Substitutions in an antibody Fv against a bacterial PBP domain-containing protein

The starting design is an antibody Fv modelled against a helix and neighbouring loops of a bacterial PBP domain-containing protein. All structures and binding effects here are predictions, and experiments might show otherwise.

Target: MTTTNKILFGLLIWAASANGQVAVIAHKAAPLDSLTKAQLLDYYSCEVKHWSKNQPVLVVDLKQQSEAKAAFYRFLGITASRMKSIWLKKLLMGEGVEPLVVKSEEEMLKKVASTPGALGFISADKVTDEVKTLLRITSTEKQP

Starting design: VH: QVQLQESGPGLVKPSQTLSLTCSFSGFSLSTSGVAVGWIRQPSGKGLEWLAYILSDGDKFYNPSLKSRLTISKDTSKNQVSLKITSVTAADTAVYFCARRSIDNGEYWGQGTLVTVSS VL: DIQMTQSTSSLSASVGDRVTITCRASQRIDRSLAWYQQKPGKAVKLLIYYASLLQSGVPSRFSGSGSGTDYTLTISSLQQEDFATYFCQQYYSSTRTFGQGTKLEIK

Modelled complex:
């Protein structure tokens, strides 16, 4: 009983500290309320190209380097450079839609909020109710 | 600052091989997410896509012309080359090279005229 | 191959006019359509991709719309620098094809 209480206290501390470094965001009309890592990778890499029959996924990438961008791609297990290669090949093969590229997290938020089918990422502390949050990414791992 | 320039023979006789070179600056094909390709425009006609080559060496050809096309790159010289075999008068066109990038749009050269004539 | 048709080869218009240029695909292309601007002596410019999305740096007076087989480029208020030839291109298939072009001229 006493040991269980100490574990529960530790879990609460970890949950609070794990509270969002990066949020995966979508347009509010998105038909999902959450994503797994595997689903996120499938959408971002254009393996799954549609939310529904009539709504293609439109991935949004951030041009500038940032801690949010680094954490996002580290979570996916793919470098930003490798993902660009995947996008270009699929585009040239007729198997994917070109990503939308924004220059800032402010532009990311506005673009996702205004574009049906959009899927993007942002620093968790910058999320607003203009978009739907599908996943929160916590990054505590060091670079290899 | 991205620039592409086409060079070619100007005049080629029928049945010969047309060779074109795209020299570029302001980017490198060692960079991921970049392709360089070729497009042509016959006089008074529309544009026709020919081929792309990617930084990793993957190649994509217009299927209607694929048997006559060879695209290659020399990354150290910042050059992409196109060969078209067995040319006819139908291959007379302005030939453009262009760079396609995921995050920096698309840039074209000014074009070079190639005439196929006896 | 997917054929792209621009039914109007030439348009005359004045500065300030609203202009619409149309493009039809021989089959559905799932909005995988781009619009390009070509001027004599200048590099070709990408304007619109995915039927309606503006390329970075393109003025907001340019817009695109359409779905299925029918697509349009609209210039809401023509400027002097907008007189050019406009091409649509599909990239739905690995064989990219272009429309024949629509030349926009000063009237």
């Amino acid at each position: 009983m006493t040991t269980t209480n100490k574990i529960l206290f530790g879990l609460l501390i970890w949950a609070a500290s794990a509270n969002g470094q990066v949020a995966v965001i979508a347009h509010k009309a998105a038909p999902l309320d959450s994503l797994t890592k595997a689903q996120l990778l499938d959408y971002y890499s254009c393996e799954v190209k549609h939310w529904s029959k009539n709504q293609p996924v439109l991935v949004v990438d951030l041009k500038q380097q940032s801690e949010a961008k680094a954490a996002f791609y580290r979570f996916l297990g793919i470098t930003a450079s490798r993902m660009k290669s995947i996008w270009l090949k699929k585009l040239l093969m007729g198997e994917g839609v070109e990503p939308l590229v924004v220059k800032s997290e402010e532009e990311m938020l506005k673009k996702v909020a205004s574009t049906p089918g959009a899927l993007g990422f942002i620093s968790a502390d910058k999320v607003t109710d203009e978009v739907k949050t599908l996943l929160r990414i916590t990054s505590t791992e060091k670079q290899p | 600052q991205v620039q592409l320039q086409e060079s070619g023979p100007g005049l080629v006789k029928p049945s010969q091989t047309l060779s074109l070179t795209c020299s570029f600056s302001g980017f490198s094909l060692s960079t991921s997410g970049v392709a360089v390709g070729w497009i042509r425009q016959p006089s008074g006609k529309g544009l026709e896509w020919l081929a792309y080559i990617l930084s990793d060496g993957d190649k994509f050809y217009n299927p209607s012309l694929k048997s006559r096309l060879t695209i290659s790159k020399d990354t150290s010289k910042n050059q992409v080359s196109l060969k078209i075999t067995s040319v006819t008068a139908a291959d007379t066109a302005v030939y453009f090279c262009a760079r396609r990038s995921i995050d920096n749009g698309e840039y074209w050269g000014q074009g070079t005229l190639v005439t196929v004539s006896s | 191959d997917i054929q792209m048709t621009q039914s109007t080869s030439s348009l005359s218009a004045s500065v300030g006019d609203r202009v619409t240029i149309t493009c039809r695909a021989s089959q559905r292309i799932d909005r995988s359509l781009a619009w390009y601007q070509q001027k004599p002596g200048k590099a070709v410019k990408l304007l619109i991709y995915y039927a309606s999305l503006l390329q970075s740096g393109v003025p907001s007076r340019f817009s695109g719309s359409g779905s299925g087989t029918d697509y349009t480029l609209t210039i809401s208020s023509l400027q002097q620098e907008d007189f050019a030839t406009y091409f649509c291109q599909q990239y739905y298939s690995s064989t990219r094809t272009f429309g024949q072009g629509t030349k926009l001229e000063i009237k």

Residues are numbered sequentially along each chain. The heavy-chain CDR-H2 and CDR-H3 loops and light-chain CDR-L3 surround a hydrophobic patch formed by target Trp87, Leu88, Leu91, Leu92 and Met93. Salt bridges to target Lys84, Lys89 and Glu98 flank it.

Trial 1. Heavy-chain Val34Ile enlarges a CDR-H1 residue that grazes target Leu88. The rank is essentially unchanged, and the starting design stays. Isoleucine makes the same marginal contact.

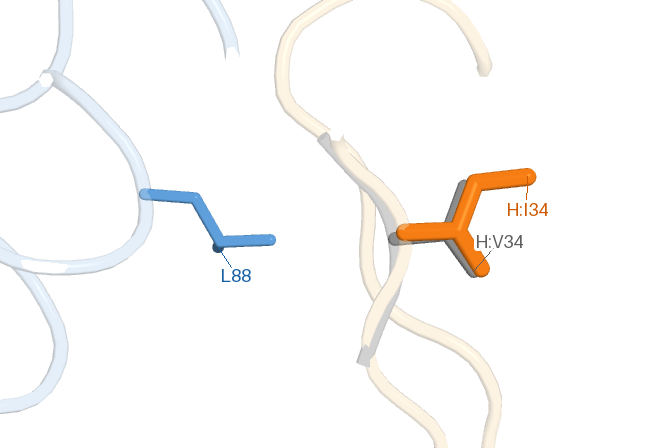
Heavy-chain Val34Ile beside target Leu88, with the old side chain gray, the new one orange and the target blue. Throughout, dashed lines are the polar contacts of just the one model drawn; only those that persist from model to model count as bonds in the text.

Trial 2. Heavy-chain Asp56Arg reverses a CDR-H2 charge paired with target Lys89. The design ranks about the same. Arginine only brushes target Ser85, so the bridge seems dispensable, perhaps because heavy-chain Asp58 also pairs with that lysine.

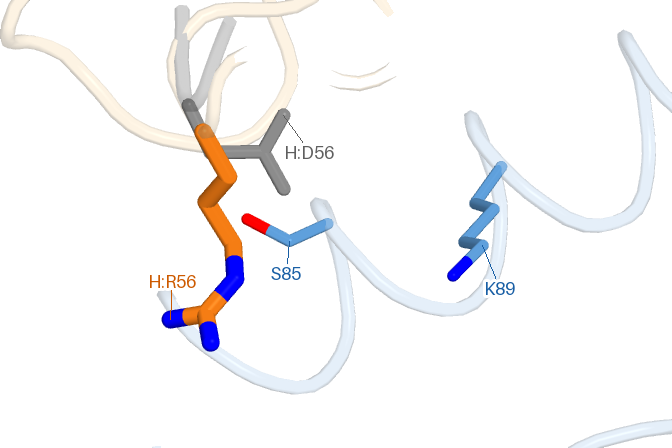
Heavy-chain Asp56Arg with target Ser85 and Lys89.

Trial 3. Light-chain Asp30Arg alters a CDR-L1 residue near target His50, while light-chain Arg96Glu replaces a CDR-L3 residue hydrogen-bonded to the backbone of target Leu91 and Leu92. The pair ranks lower. Arg30 hydrogen-bonds to His50, but the backbone bonds disappear, as does heavy-chain Arg100's bridge to target Glu98. Glutamate may be poorly suited to facing backbone carbonyls.

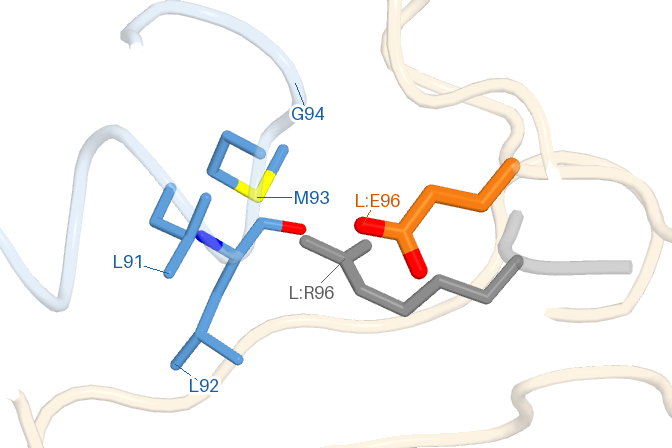
Light-chain Arg96Glu with target Leu91 through Gly94.

Trial 4. Heavy-chain Leu54Tyr, Arg100Leu and Ile102Leu accompany light-chain Tyr92Phe. Leu54 lies against target Leu88, Lys89 and Leu92; Arg100 pairs with target Glu98; Ile102 covers target Trp87, Leu88 and Pro99; Tyr92 skims target Gly94. The result ranks far lower. Although Tyr54 adds a backbone hydrogen bond to target Ser85, CDR-H3 loses its bridge to Glu98 and contacts with target Pro99, Val101 and Lys63. Poorer seating of that loop may be responsible.

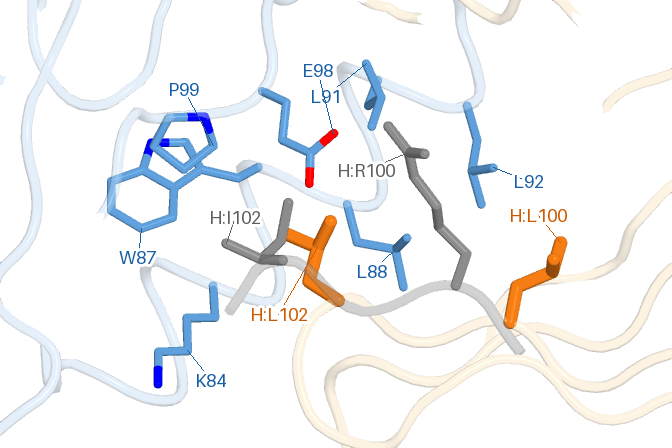
Heavy-chain Ile102Leu and Arg100Leu with target Trp87, Leu88, Leu92, Glu98 and Pro99.

Trial 5. Heavy-chain Arg100Gly and light-chain Arg96Leu replace the arginines holding target Glu98 and the target backbone at Leu91 and Leu92. This design ranks far lower. Gly100 scarcely reaches target Leu88, and Leu96 finds no lasting contact. Glycine may leave a cavity or loosen CDR-H3, though its effect is not isolated.

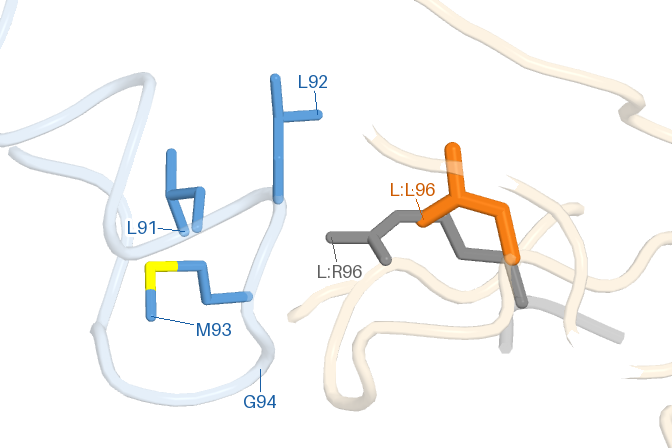
Light-chain Arg96Leu with target Leu91 through Gly94.

Trial 6. Light-chain Tyr50Val shrinks a CDR-L2 residue resting on target Pro56, Leu58 and Val97. The rank holds steady. Valine settles against target Glu98 instead, suggesting that the ring is optional.

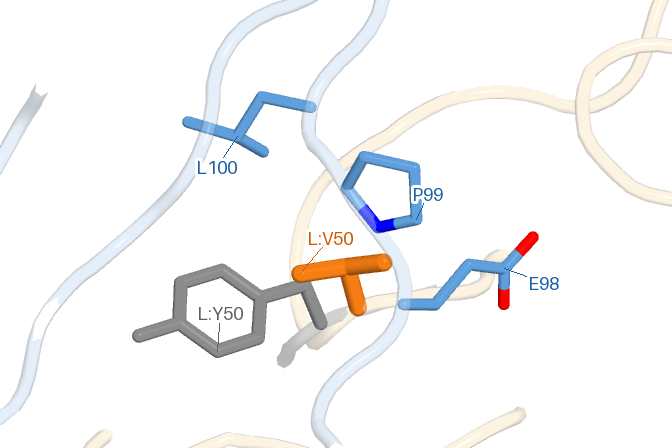
Light-chain Tyr50Val with target Glu98, Pro99 and Leu100, the old binder overlaid on the new pose.

Trial 7. Light-chain Arg96Thr alone replaces the hydrogen-bond donor to target Leu91 and Leu92. It ranks about level with the best design so far. Threonine makes no stable contact, so losing these bonds is unlikely by itself to explain trials 3 and 5.

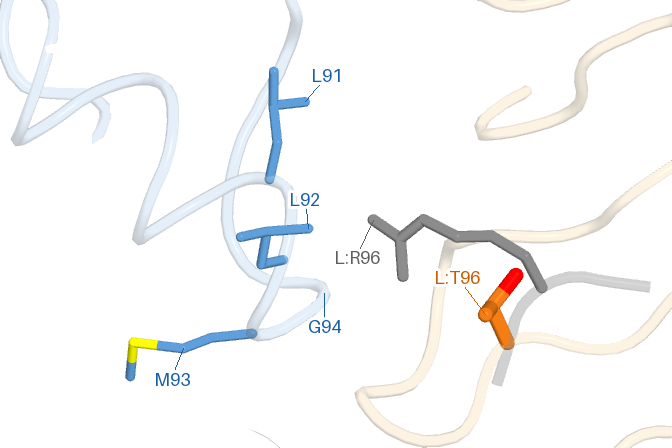
Light-chain Arg96Thr with target Leu91 through Gly94.

Trial 8. Heavy-chain Tyr52Thr joins light-chain Asp30Gly, Tyr91Asn and Ser94Gly. The old residues touch target Leu92, His50 (faintly), Leu91 and Met93, respectively. The rank is about the same. Light-chain Asn91 and Gly94 form hydrogen bonds to the target backbone, possibly offsetting the lost packing.

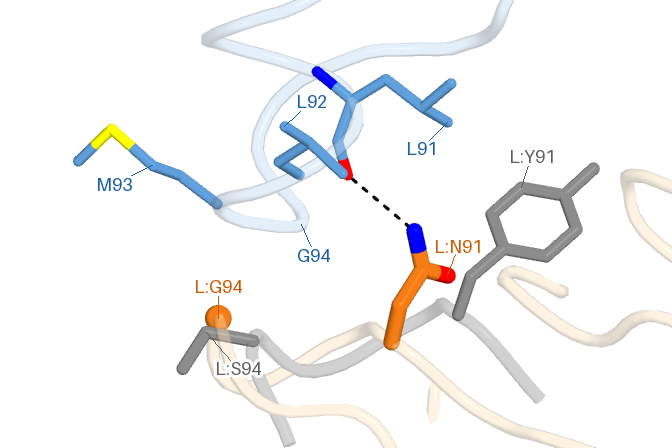
Light-chain Tyr91Asn and Ser94Gly with target Leu91 through Gly94.

Trial 9. Heavy-chain Phe60Tyr adds a hydroxyl to a CDR-H2 ring on target Leu92 and Met93, and heavy-chain Asn104Asp charges a CDR-H3 residue hydrogen-bonded to target Lys63. The pair ranks higher and is carried forward. Tyr60 keeps the same packing, while Asp104 has no persistent partner. The contacts do not explain the gain.

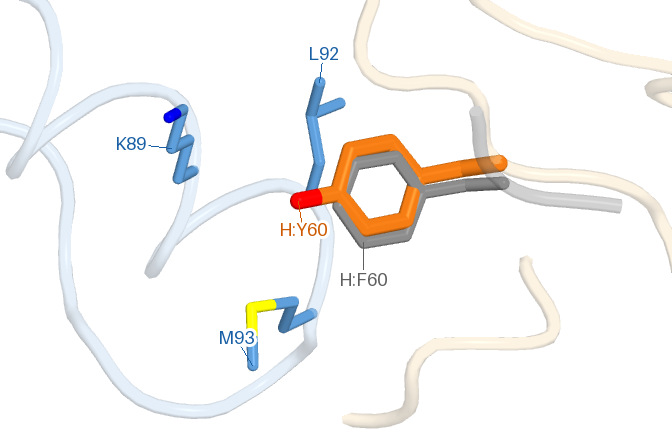
Heavy-chain Phe60Tyr with target Lys89, Leu92 and Met93.

Trial 10. Heavy-chain Gly33Val adds bulk near target Lys84, Ser85 and Leu88. With it come light-chain Tyr91Gln, at a contact with target Leu91, and light-chain Tyr92Trp and Ser93Ile, both bordering target Gly94. The design ranks similarly. Val33 nestles against target Ser81, Lys84 and Ser85, while Gln91 largely releases Leu91, so the effects may cancel.

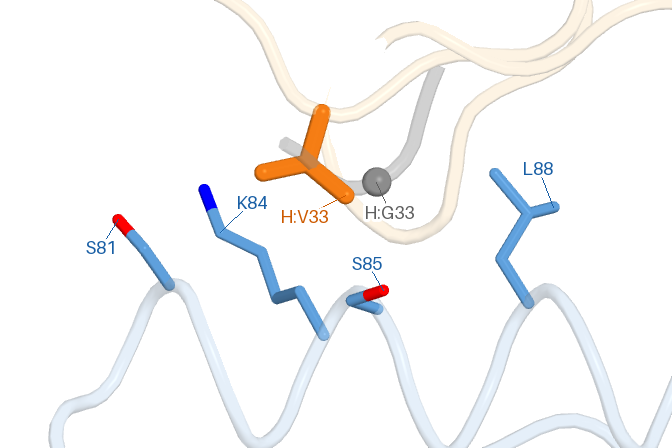
Heavy-chain Gly33Val with target Ser81, Lys84, Ser85 and Leu88.

Trial 11. Heavy-chain Asp58Trp and Arg100Met replace the salt-bridge partners of target Lys89 and Glu98. The rank stays level. Trp58 spreads over target Lys89, Leu92 and Met93, and Met100 also meets Leu92. Nonpolar packing may compensate for the missing bridges.

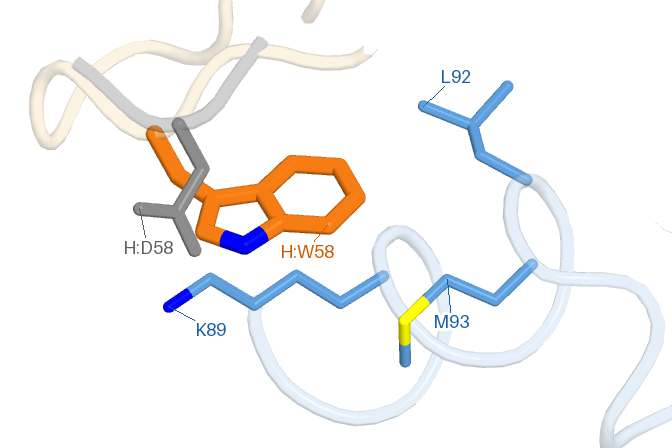
Heavy-chain Asp58Trp with target Lys89, Leu92 and Met93.

Trial 12. Heavy-chain Arg100Lys changes the partner of target Glu98 while preserving its charge. It ranks higher and becomes the best design so far. Lysine gives up the bridge and lies against target Leu88. Heavy-chain Asp103 now contacts target Val101, heavy-chain Asp104 pairs with target Lys63, and light-chain Tyr91 hydrogen-bonds to Glu98. The slimmer side chain may let its neighbours settle more favorably.

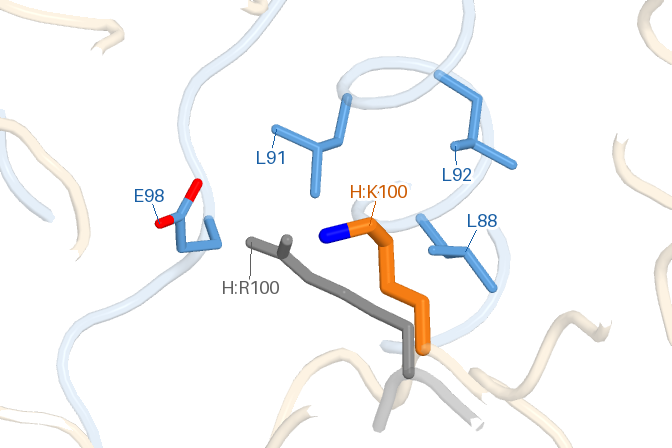
Heavy-chain Arg100Lys with target Leu88, Leu91, Leu92 and Glu98.

Trial 13. Heavy-chain Ser32Ala removes a hydroxyl bonded to target Ser81, and light-chain Tyr92Ser removes a ring skirting target Gly94. No clear change in rank follows, and neither is retained. Alanine still rests on Ser81, so the hydrogen bond appears to matter little.

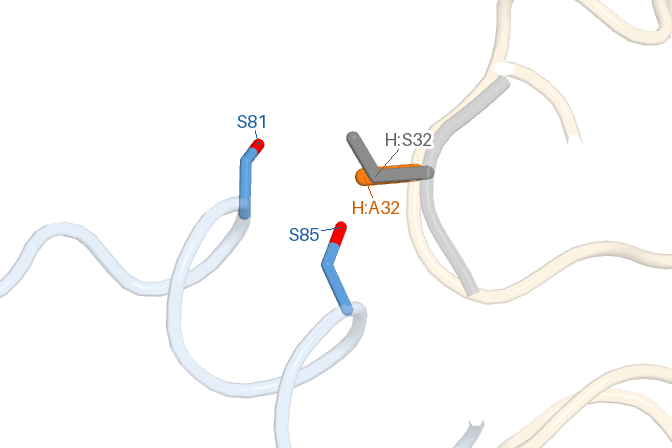
Heavy-chain Ser32Ala with target Ser81 and Ser85.

Trial 14. Heavy-chain Ser32Ala, at target Ser81, is combined with light-chain Tyr50Leu, Leu53Phe and Ser94Gly. Tyr50 contacts target Leu58 and Val97, Leu53 just reaches target Leu100, and Ser94 touches target Met93. The combination ranks higher, and all four are kept. Ala32 maintains its packing, light-chain Gly94 touches only lightly, and Leu50 meets target Val97 and Glu98. Phe53 covers target Leu58, Leu100 and Thr115, a plausible source of the gain, although it is not tested alone.

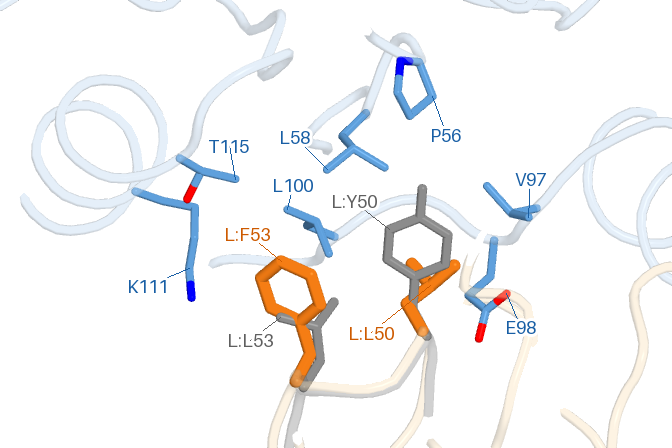
Light-chain Tyr50Leu and Leu53Phe with target Leu58, Val97, Glu98, Leu100 and Thr115.

Trial 15. Light-chain Tyr91Thr shortens a residue that leans on target Leu91 and hydrogen-bonds to target Glu98. The design ranks about the same. Threonine hardly reaches either, but heavy-chain Lys100 now pairs with Glu98, perhaps making up the difference.

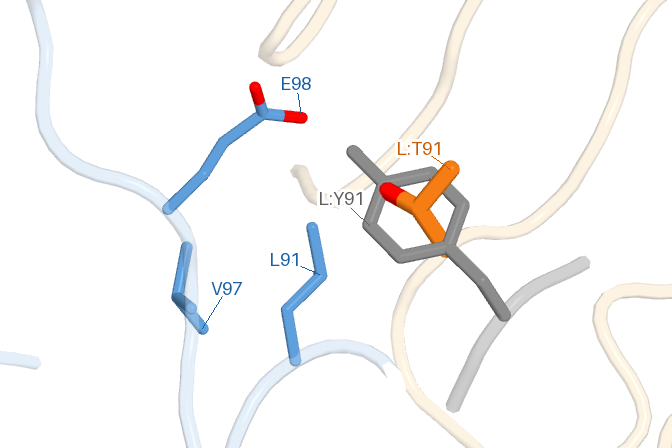
Light-chain Tyr91Thr with target Leu91, Val97 and Glu98.

Trial 16. Heavy-chain Ala35Pro, near target Leu88 and Leu92, accompanies light-chain Tyr49Arg, Ser93Phe and Arg96Gly. Framework Tyr49 rests on target Glu98, Ser93 grazes target Gly94, and Arg96 bonds to the target backbone. The set ranks far lower. Arg49 gains a bridge to Glu98 and Pro35 presses on both leucines, but Gly96 makes no stable contact, and heavy-chain Ala32, Leu54 and Lys100 each lose some packing. Proline and glycine may distort the loops.

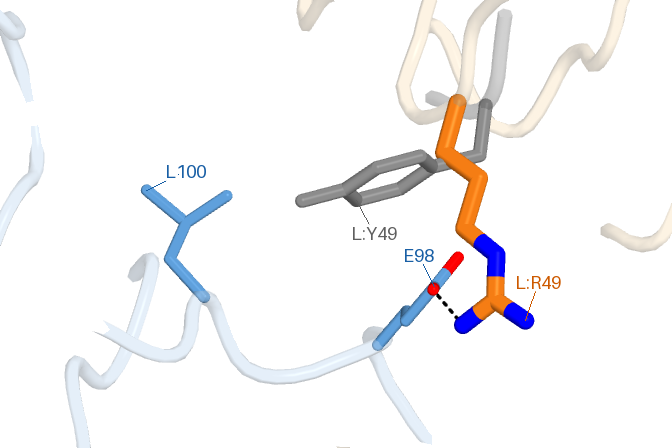
Light-chain Tyr49Arg with target Glu98 and Leu100.

Trial 17. Heavy-chain Asp58Glu lengthens a partner of target Lys89, and heavy-chain Lys59Thr changes a residue without steady contacts. Light-chain Leu50Tyr and Gly94Ala alter residues lying, respectively, on target Val97 and Glu98 and near target Met93. The rank is comparable, and none is adopted. Glu58 keeps the bridge, Tyr50 contacts target Leu58 and Val97, and Ala94 meets Met93, apparently an even exchange.

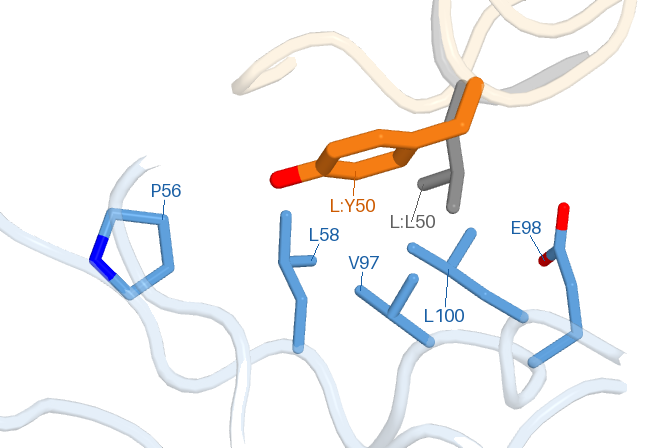
Light-chain Leu50Tyr with target Leu58, Val97 and Glu98.

The best design overall comes from trial 14. It carries heavy-chain Ser32Ala, Phe60Tyr, Arg100Lys and Asn104Asp with light-chain Tyr50Leu, Leu53Phe and Ser94Gly. It ranks far higher than the start, and its interface is predicted with confidence.

Final design: VH: QVQLQESGPGLVKPSQTLSLTCSFSGFSLSTAGVAVGWIRQPSGKGLEWLAYILSDGDKYYNPSLKSRLTISKDTSKNQVSLKITSVTAADTAVYFCARKSIDDGEYWGQGTLVTVSS VL: DIQMTQSTSSLSASVGDRVTITCRASQRIDRSLAWYQQKPGKAVKLLIYLASFLQSGVPSRFSGSGSGTDYTLTISSLQQEDFATYFCQQYYSGTRTFGQGTKLEIK

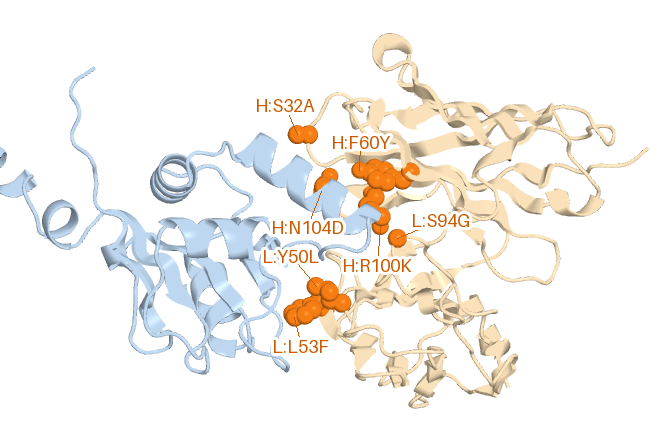
The final complex, with the target pale blue, the binder pale orange and side chains that differ from the start as orange spheres.

The predictions favor nonpolar and aromatic cover for the target helix from Trp87 to Met93, supplied by heavy-chain Tyr52, Leu54, Tyr60 and Ile102. At heavy-chain position 100 they favor lysine lying along target Leu88 and Leu92, the only substitution that raises the rank alone. Around this core, heavy-chain aspartates 56 and 58 face target Lys89, while 103 and 104 face target Lys84 and Lys63. The favored design also extends hydrophobic contact to target Leu58, Val97 and Leu100 through light-chain Leu50 and Phe53.

Individual polar contacts often appear replaceable, and light-chain positions 50, 91 and 96 each tolerate a smaller residue. The predictions disfavor combinations that disturb several central positions, including those with glycine or leucine at heavy-chain 100 or proline at heavy-chain 35. Glutamate, leucine or glycine at light-chain 96 also calls for caution, though none of these residues is tested alone.